# Fitting a nanobody to a sulfur carrier protein

How does a binder grip a surface where greasy side chains lie among charged ones, beside a flexible, glycine-rich tail? It has to cover the nonpolar parts while finding partners for any polar groups it takes away from water. This is the problem posed by the molybdopterin synthase sulfur carrier subunit from Arenicella.

Target sequence: MIKVRLFAHLRELAGTDTLEIPIGVMRTTGDLLDGLTPYAPSALIEALDDQSAMISVDQRYAGWEAPLHDGAEVGILPPVSGG

Starting nanobody (VHH): DVQLVESGGGLVQPGGSLRLSCAASGRTSSIQLTGWFRQAPGKAREFVVAIDRDGSTFDAVSLEGRFTISRDNAKNTVYLQINSLRPEDTAVYYCASWVDDDDDDDGGSYTFTYWGQGTLVTVSS

Here is the predicted structure of the unmutated complex.
Amino acid sequence: MIKVRLFAHLRELAGTDTLEIPIGVMRTTGDLLDGLTPYAPSALIEALDDQSAMISVDQRYAGWEAPLHDGAEVGILPPVSGG
Amino acid sequence: DVQLVESGGGLVQPGGSLRLSCAASGRTSSIQLTGWFRQAPGKAREFVVAIDRDGSTFDAVSLEGRFTISRDNAKNTVYLQINSLRPEDTAVYYCASWVDDDDDDDGGSYTFTYWGQGTLVTVSS
């Protein structure tokens, strides 16, 4: 199982601040959208589709090409706008 | 509206330490997350560290714990302590805050990202 923590407006899109999803065939954070799709509202999936969000694994910034392991806590932080 | 002002940048010697400040004003109660980023000349903006309203912190693994974030809620200020400074830490450091504007239930008034102007840290060898 992967625990997914959502921050800021992503909580509203998901209707919750935490999701638990099976790791299944996921191996990296790049696989998160496919893994989340059956368990999350479409509004959340659409917001994450371009991979602009910041991704943490076990409270460390990891990006979208980091390894995932069973039991990981993934944080999805909202994207940053250019300054 | 949230305004962020960084301060504390300057010229330091390698091995030195520096503390940056990010003072927030305006609708600071809407802030959900505050973070530090940096951008060296010719490079992409890089995530450094962030702290949420609950005090949980998130840092970049590549920085090996040399960067510590803390927050003083009474002053609406977030600090970045940088230790064991190296020339590759030379960059403009920005603070950013993610704020929740939930005046309605629609996503059109949700979280914005506000940025400060940046403060330059130069580490001379």

Every structure and outcome here is a computer prediction, with no laboratory measurement behind it. Each step makes a substitution in the parent, the best design so far. Residues are numbered sequentially along each chain, not by an antibody scheme. The starting nanobody has no reliably modelled position on the target.

## Step 1: D54W

What happens when a small acid in the binder's CDR2 loop becomes a large aromatic?

Prediction: D54W underperforms in silico. Neither version docks convincingly, so there are no contacts to explain why. The starting design remains the parent.

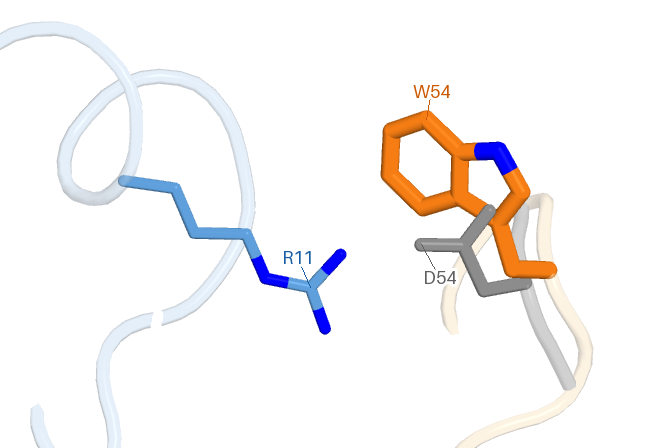
D54W near target Arg11, with the old binder laid onto the new pose, the old side chain gray, the new one orange and the target's residues blue. The close-ups each come from a single predicted structure, whose polar contacts are dashed; the text counts only contacts that most of the models share.

## Step 2: D59N

What if Asp59, also in CDR2, keeps its shape but loses its charge?

Prediction: D59N is expected to impair binding. The nanobody's placement is still uncertain, which leaves the cause open, and Asp59 stays.

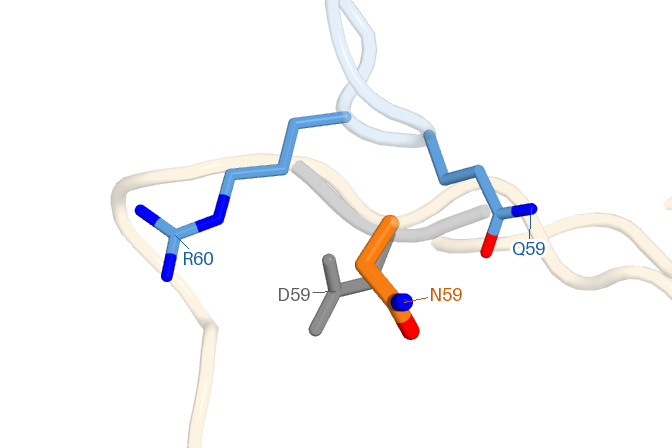
D59N beside target Gln59 and Arg60.

## Step 3: S56G

How does CDR2 respond to flexible glycine in place of Ser56?

Prediction: The S56G design is modelled to bind worse and is dropped. Glycine allows the backbone more freedom, but without a dependable pose we cannot tell whether that matters.

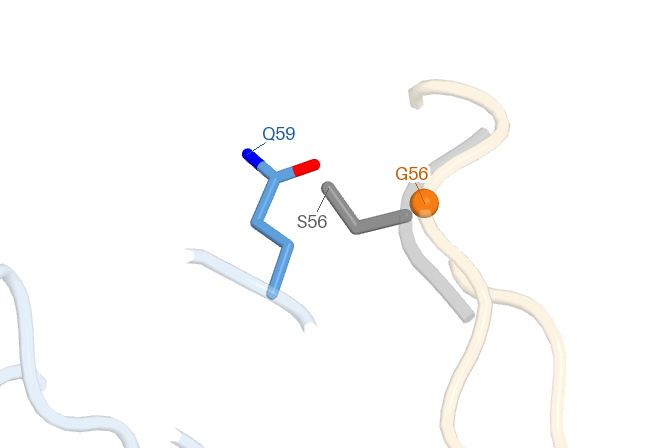
S56G near target Gln59, with the old binder laid onto the new pose.

## Step 4: S56Y

And if the same serine becomes tyrosine?

Prediction: S56Y outperforms the parent in silico and is carried forward. A well-defined complex now appears, in which binder Tyr56 lies against target Arg5, Phe7, Gln59 and Glu73 and hydrogen-bonds to Glu73. A broad ring with a polar tip plausibly suits this mixed patch, formed mostly by strands, and serine offers far less reach.

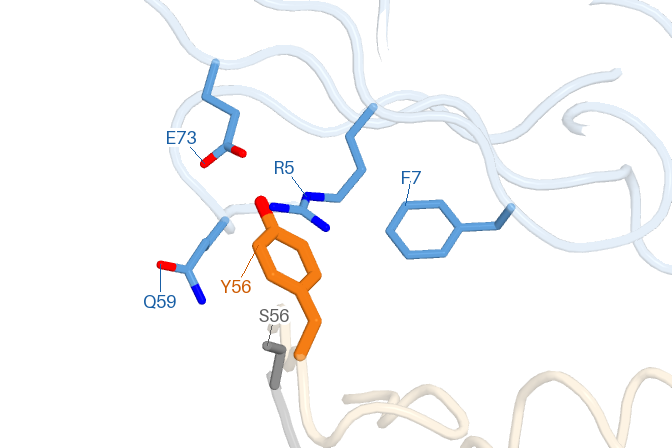
S56Y with target Arg5, Phe7, Gln59 and Glu73.

## Step 5: F58W

What does a larger ring do at CDR2 position 58?

Prediction: F58W is computed to be harmful, so Phe58 stays. The phenylalanine rests against target Gln59 and Leu77, whereas the tryptophan design has no clear placement. The indole may be too bulky for this space.

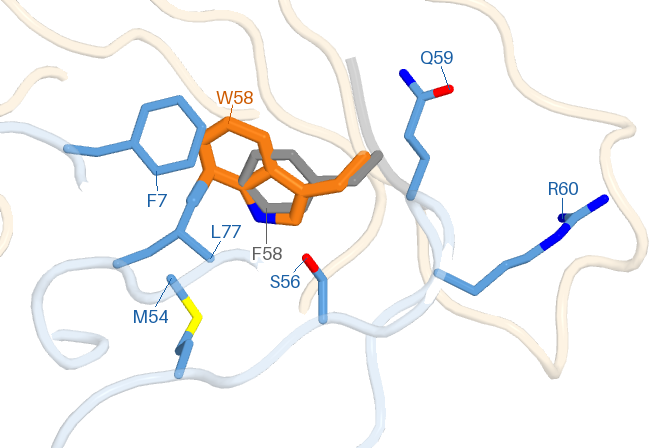
F58W among target Phe7, Met54, Ser56, Gln59, Arg60 and Leu77.

## Step 6: T111H

Turning to CDR3, what follows when histidine replaces Thr111?

Prediction: T111H is expected to be harmless but no better, so the parent stands. Threonine touches target Ala8, His9 and Pro78 and hydrogen-bonds to His9. Histidine keeps only the packing against His9, and binder Phe47 loses touch with target Met54. The contacts do not explain why these losses are tolerated.

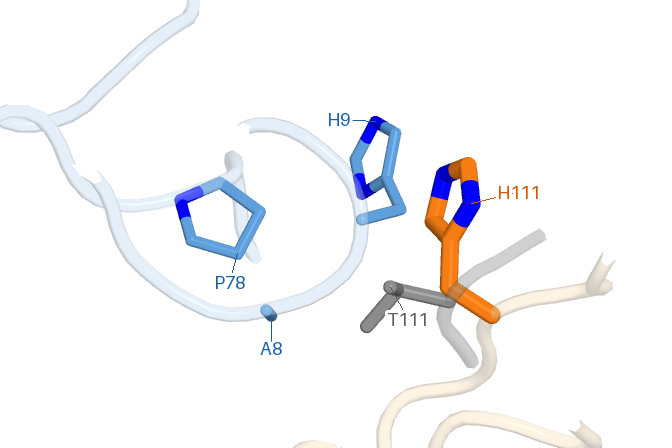
T111H beside target Ala8, His9 and Pro78.

## Step 7: D59K

What comes of reversing the charge at CDR2 position 59?

Prediction: D59K diminishes computed binding and is set aside. Binder Asp59 pairs its backbone with those of target Gln59 and Tyr61, while its side chain forms a salt bridge with target Arg60. With lysine the docking becomes uncertain, perhaps because a positive charge would now face that arginine.

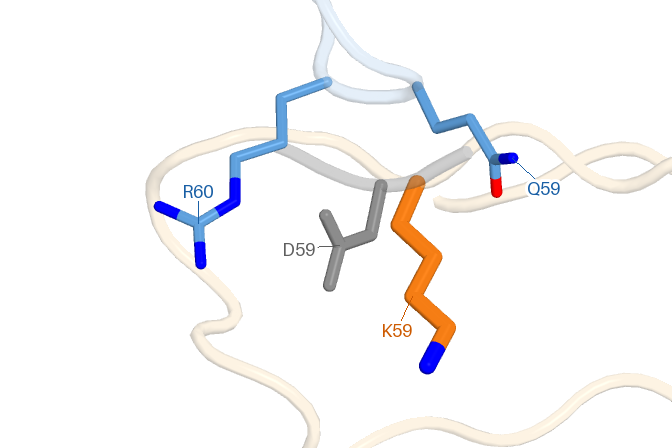
D59K with target Gln59 and Arg60.

## Step 8: L33R

How does arginine fare in place of Leu33 in CDR1?

Prediction: The L33R design is expected to bind far worse, and Leu33 is retained. The leucine makes a hydrophobic contact with target Leu77, and the arginine version finds no convincing pose. The likely cost is forcing a long, charged group onto a nonpolar surface.

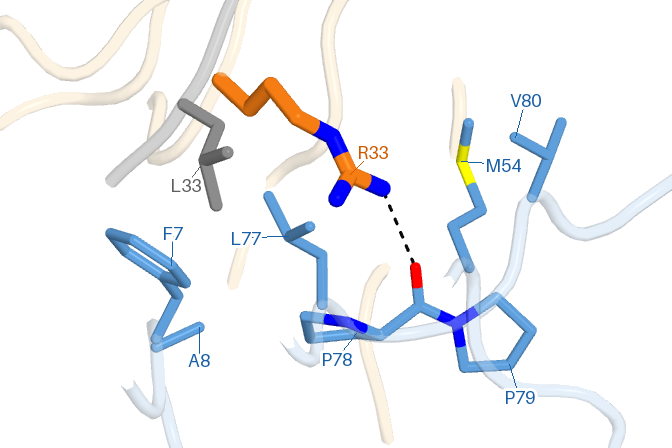
L33R among target residues including Phe7, Met54, Leu77 and Pro78.

## Step 9: D52S

What if Asp52 in CDR2 shrinks to a neutral serine?

Prediction: D52S underperforms in silico and is not kept. Binder Asp52 contacts target Phe7 and forms a salt bridge with Arg11. Serine cannot supply that charge pairing, which may be why the complex is no longer well defined.

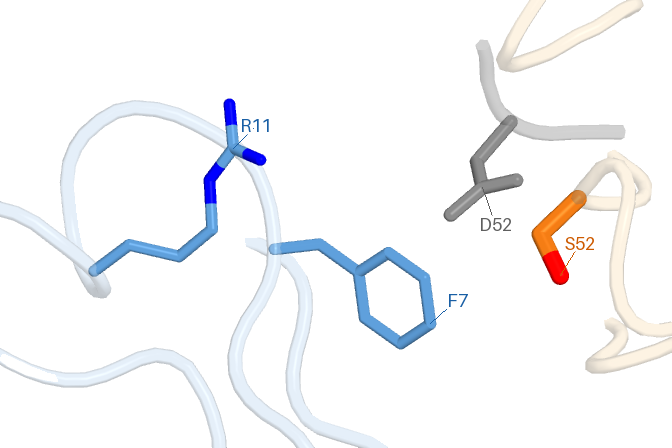
D52S near target Phe7 and Arg11.

## Step 10: D59Q

Back at binder position 59, what does glutamine's longer, neutral side chain do?

Prediction: D59Q is modelled to impair binding, leaving the parent unchanged. Aspartate's backbone pairing and its salt bridge to target Arg60 give way to an uncertain pose. Asparagine, lysine and glutamine all remove the negative charge, which suggests that it matters, although asparagine is tested only in the poorly docked starting design.

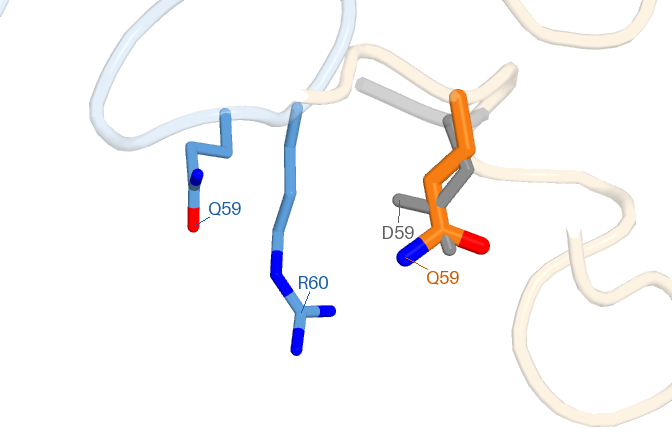
D59Q beside target Gln59 and Arg60.

## Step 11: S109G

What happens when Ser109 in CDR3 loses its side chain?

Prediction: S109G is expected to boost binding, and it joins S56Y in the parent. Serine leans on target His9 and hydrogen-bonds to Glu12, while glycine only grazes them. Elsewhere, binder Trp98 gains contact with target Leu77, and the backbone of binder Thr111 gains a hydrogen bond to His9. Glycine may let the loop settle in a way that outweighs the lost bond.

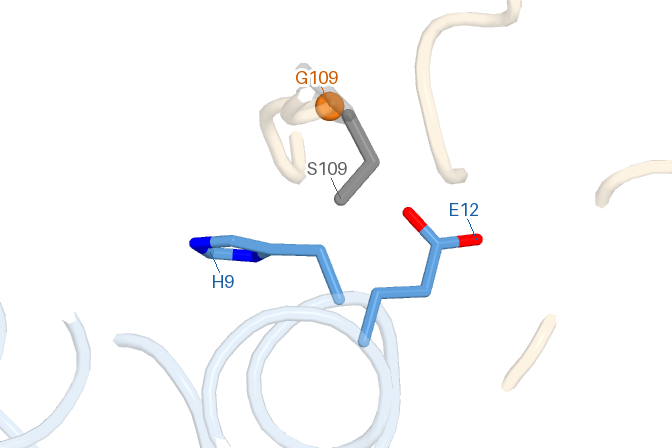
S109G with target His9 and Glu12.

## Step 12: T111Y

What does tyrosine bring to CDR3 position 111?

Prediction: T111Y underperforms by a wide margin in silico and is discarded. Threonine nestles against target Ala8, His9 and Pro78, hydrogen-bonding with both the side chain and backbone of His9. Tyrosine instead meets target Pro79 and Ser81 in a shifted pose, and binder Asp59 loses its backbone pairing with target Gln59. The ring seems too large for threonine's niche.

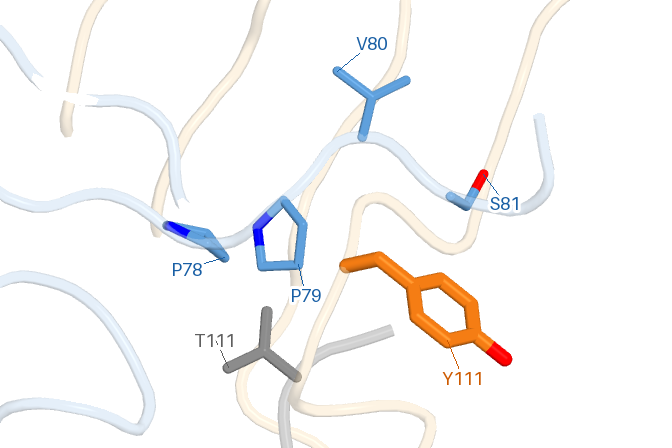
T111Y near target Pro78, Pro79, Val80 and Ser81, with the old binder laid onto the new pose.

## Step 13: Y56S

With Gly109 in place, what if binder position 56 returns to serine?

Prediction: Y56S is computed to diminish binding sharply, so Tyr56 stays. Serine hydrogen-bonds to target Arg5 but gives up the ring's broad packing and its bond to Glu73. Binder Thr57 and Asp100 also lose hydrogen bonds to the target, suggesting that tyrosine steadies the interface beyond its own patch.

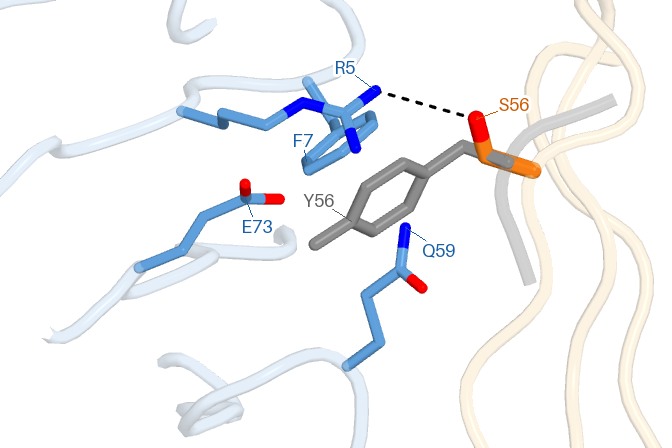
Y56S among target Arg5, Phe7, Gln59 and Glu73.

## Step 14: T111S

Serine is threonine without a methyl group, so how do the two compare at binder position 111?

Prediction: The T111S design is modelled to bind worse and is dropped. Serine still touches target Pro78 and hydrogen-bonds to His9, but loses the packing against Ala8 and His9 and the bond to the His9 backbone. Binder Trp98 also parts from target Leu77. The methyl may both fill space and orient the hydroxyl.

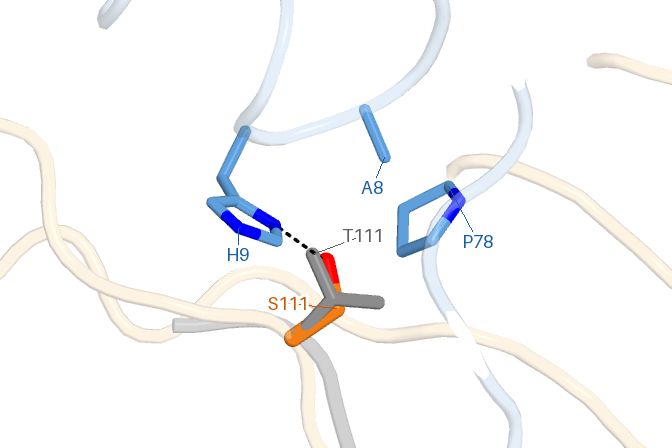
T111S with target Ala8, His9 and Pro78.

## Step 15: T111L

What about a purely hydrophobic leucine there?

Prediction: T111L is expected to be very harmful, and Thr111 remains. Leucine covers the same target residues, Ala8, His9 and Pro78, but makes none of the hydrogen bonds to His9. Binder Tyr56 also loses its bond to target Glu73. Polarity with modest size appears to matter, which could fit histidine's tolerance in the earlier parent too.

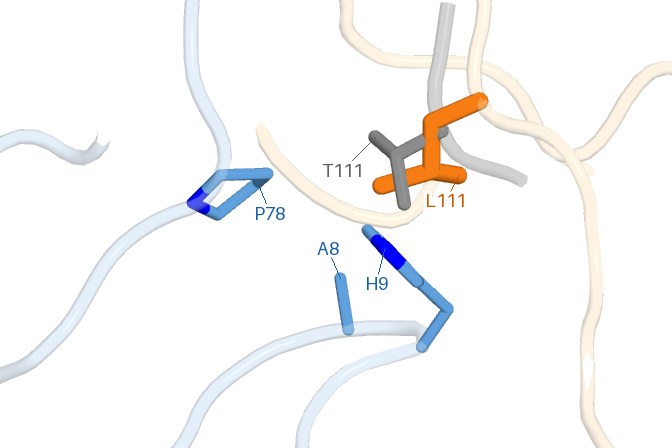
T111L beside target Ala8, His9 and Pro78.

## Step 16: W98M

What follows when flexible methionine replaces Trp98 in CDR3?

Prediction: W98M severely impairs modelled binding and is rejected. Tryptophan spans target Met54, Leu77, Pro78 and Val80 and hydrogen-bonds to the Pro78 backbone. The methionine design has no trustworthy pose, probably because this side chain, though hydrophobic, lacks both the flat face and the ring NH.

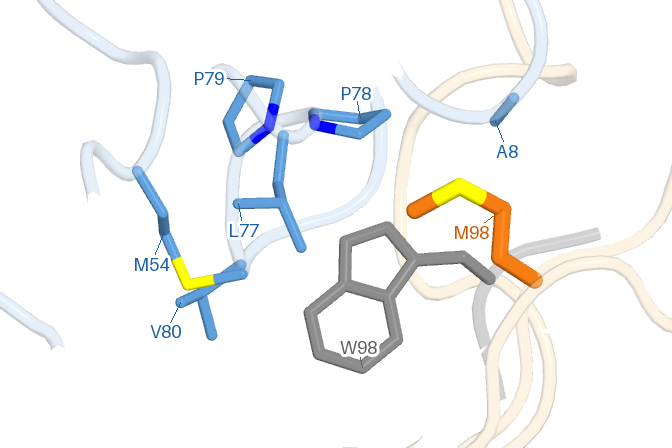
W98M among target residues including Met54, Leu77, Pro78 and Val80.

## Step 17: T113H

How does histidine fare at another CDR3 threonine, Thr113?

Prediction: The T113H design is computed to bind much worse, so threonine is kept. Thr113 lies along target Val80 and Ser81 in the tail, hydrogen-bonding with Ser81. Histidine makes no lasting contact, the pose moves, and binder Trp98 leaves target Met54. Such a close approach to the tail may require a small side chain.

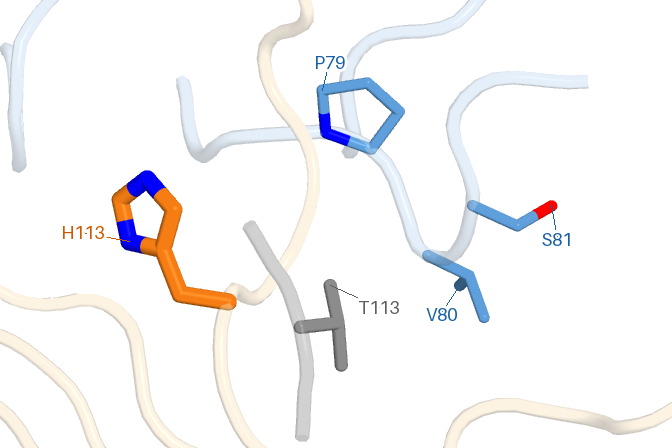
T113H near target Pro79, Val80 and Ser81.

## Step 18: F58Y

What does adding a hydroxyl to Phe58 in CDR2 do?

Prediction: F58Y underperforms heavily in silico, and the parent stands. Both rings contact target Ser56 and Gln59, but tyrosine trades target Leu77 for Phe7. Binder Leu33 and Tyr56 lose their own contacts with Phe7, and binder Trp98 loses Leu77. The polar tip may steer the ring away from the leucine and into its neighbours' space.

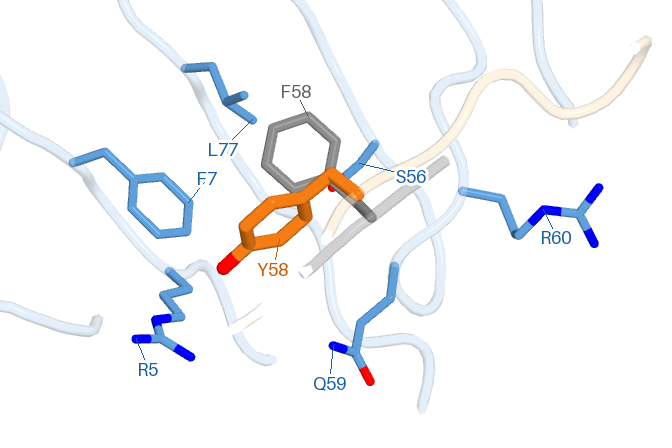
F58Y with target residues including Phe7, Ser56, Gln59 and Leu77.

## Step 19: F58I

And if that ring gives way to branched isoleucine?

Prediction: F58I is expected to improve binding and is carried forward. Isoleucine keeps the contacts with target Ser56 and Leu77, gives up Gln59, and adds Phe7 and Tyr61. Taken with the tryptophan and tyrosine results, this suggests a space best filled by a compact, nonpolar side chain.

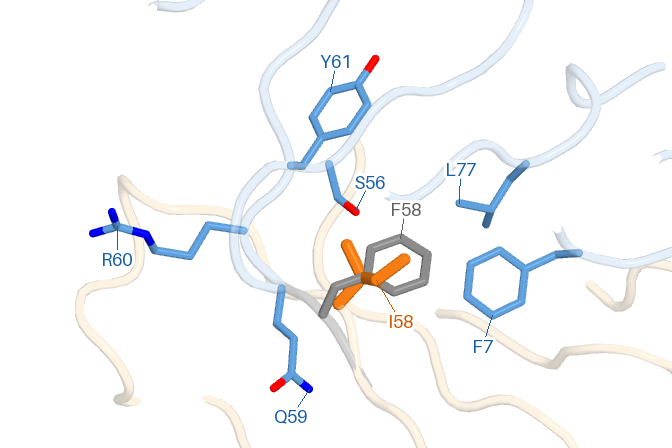
F58I with target residues including Phe7, Ser56, Tyr61 and Leu77.

## The design with S56Y, F58I and S109G

The best design overall combines these three substitutions. It is predicted to bind far better than the starting nanobody, and its interface is modelled with confidence.

Final sequence: DVQLVESGGGLVQPGGSLRLSCAASGRTSSIQLTGWFRQAPGKAREFVVAIDRDGYTIDAVSLEGRFTISRDNAKNTVYLQINSLRPEDTAVYYCASWVDDDDDDDGGGYTFTYWGQGTLVTVSS

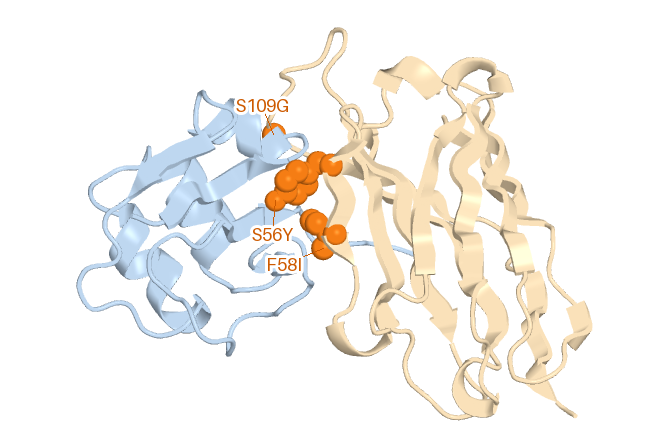
The whole final complex, with the target pale blue, the binder pale orange and the S56Y, F58I and S109G substitutions as orange spheres.

## What does this target want from a binder?

The predictions favor well-fitted hydrophobic cover for target Phe7, Met54, Leu77 and Val80. Binder Leu33, Ile58 and Trp98 supply it, joined by the framework residues Phe37, Phe47 and Trp115, which go untested. A charge at binder position 33, a larger or more polar ring at 58 and methionine at 98 are all disfavored.

Around that core, they favor specific polar partners. Binder Tyr56 offers a ring to the target's strands and a hydroxyl to its Glu73. Aspartate is preferred over the replacements tried at binder positions 52 and 59, although the salt bridges to target Arg11 and Arg60 do not appear in the final model, so charge pairing remains a tentative explanation.

In CDR3, the predictions favor glycine at 109 and small, hydrogen-bonding threonines at 111 and 113, facing target His9 and Ser81 respectively. Histidine is tolerated at 111 in an earlier parent, but serine there is predicted to weaken binding. The substitutions most to avoid at these threonines are leucine or tyrosine at 111 and histidine at 113, each of which adds bulk and gives up hydrogen bonds.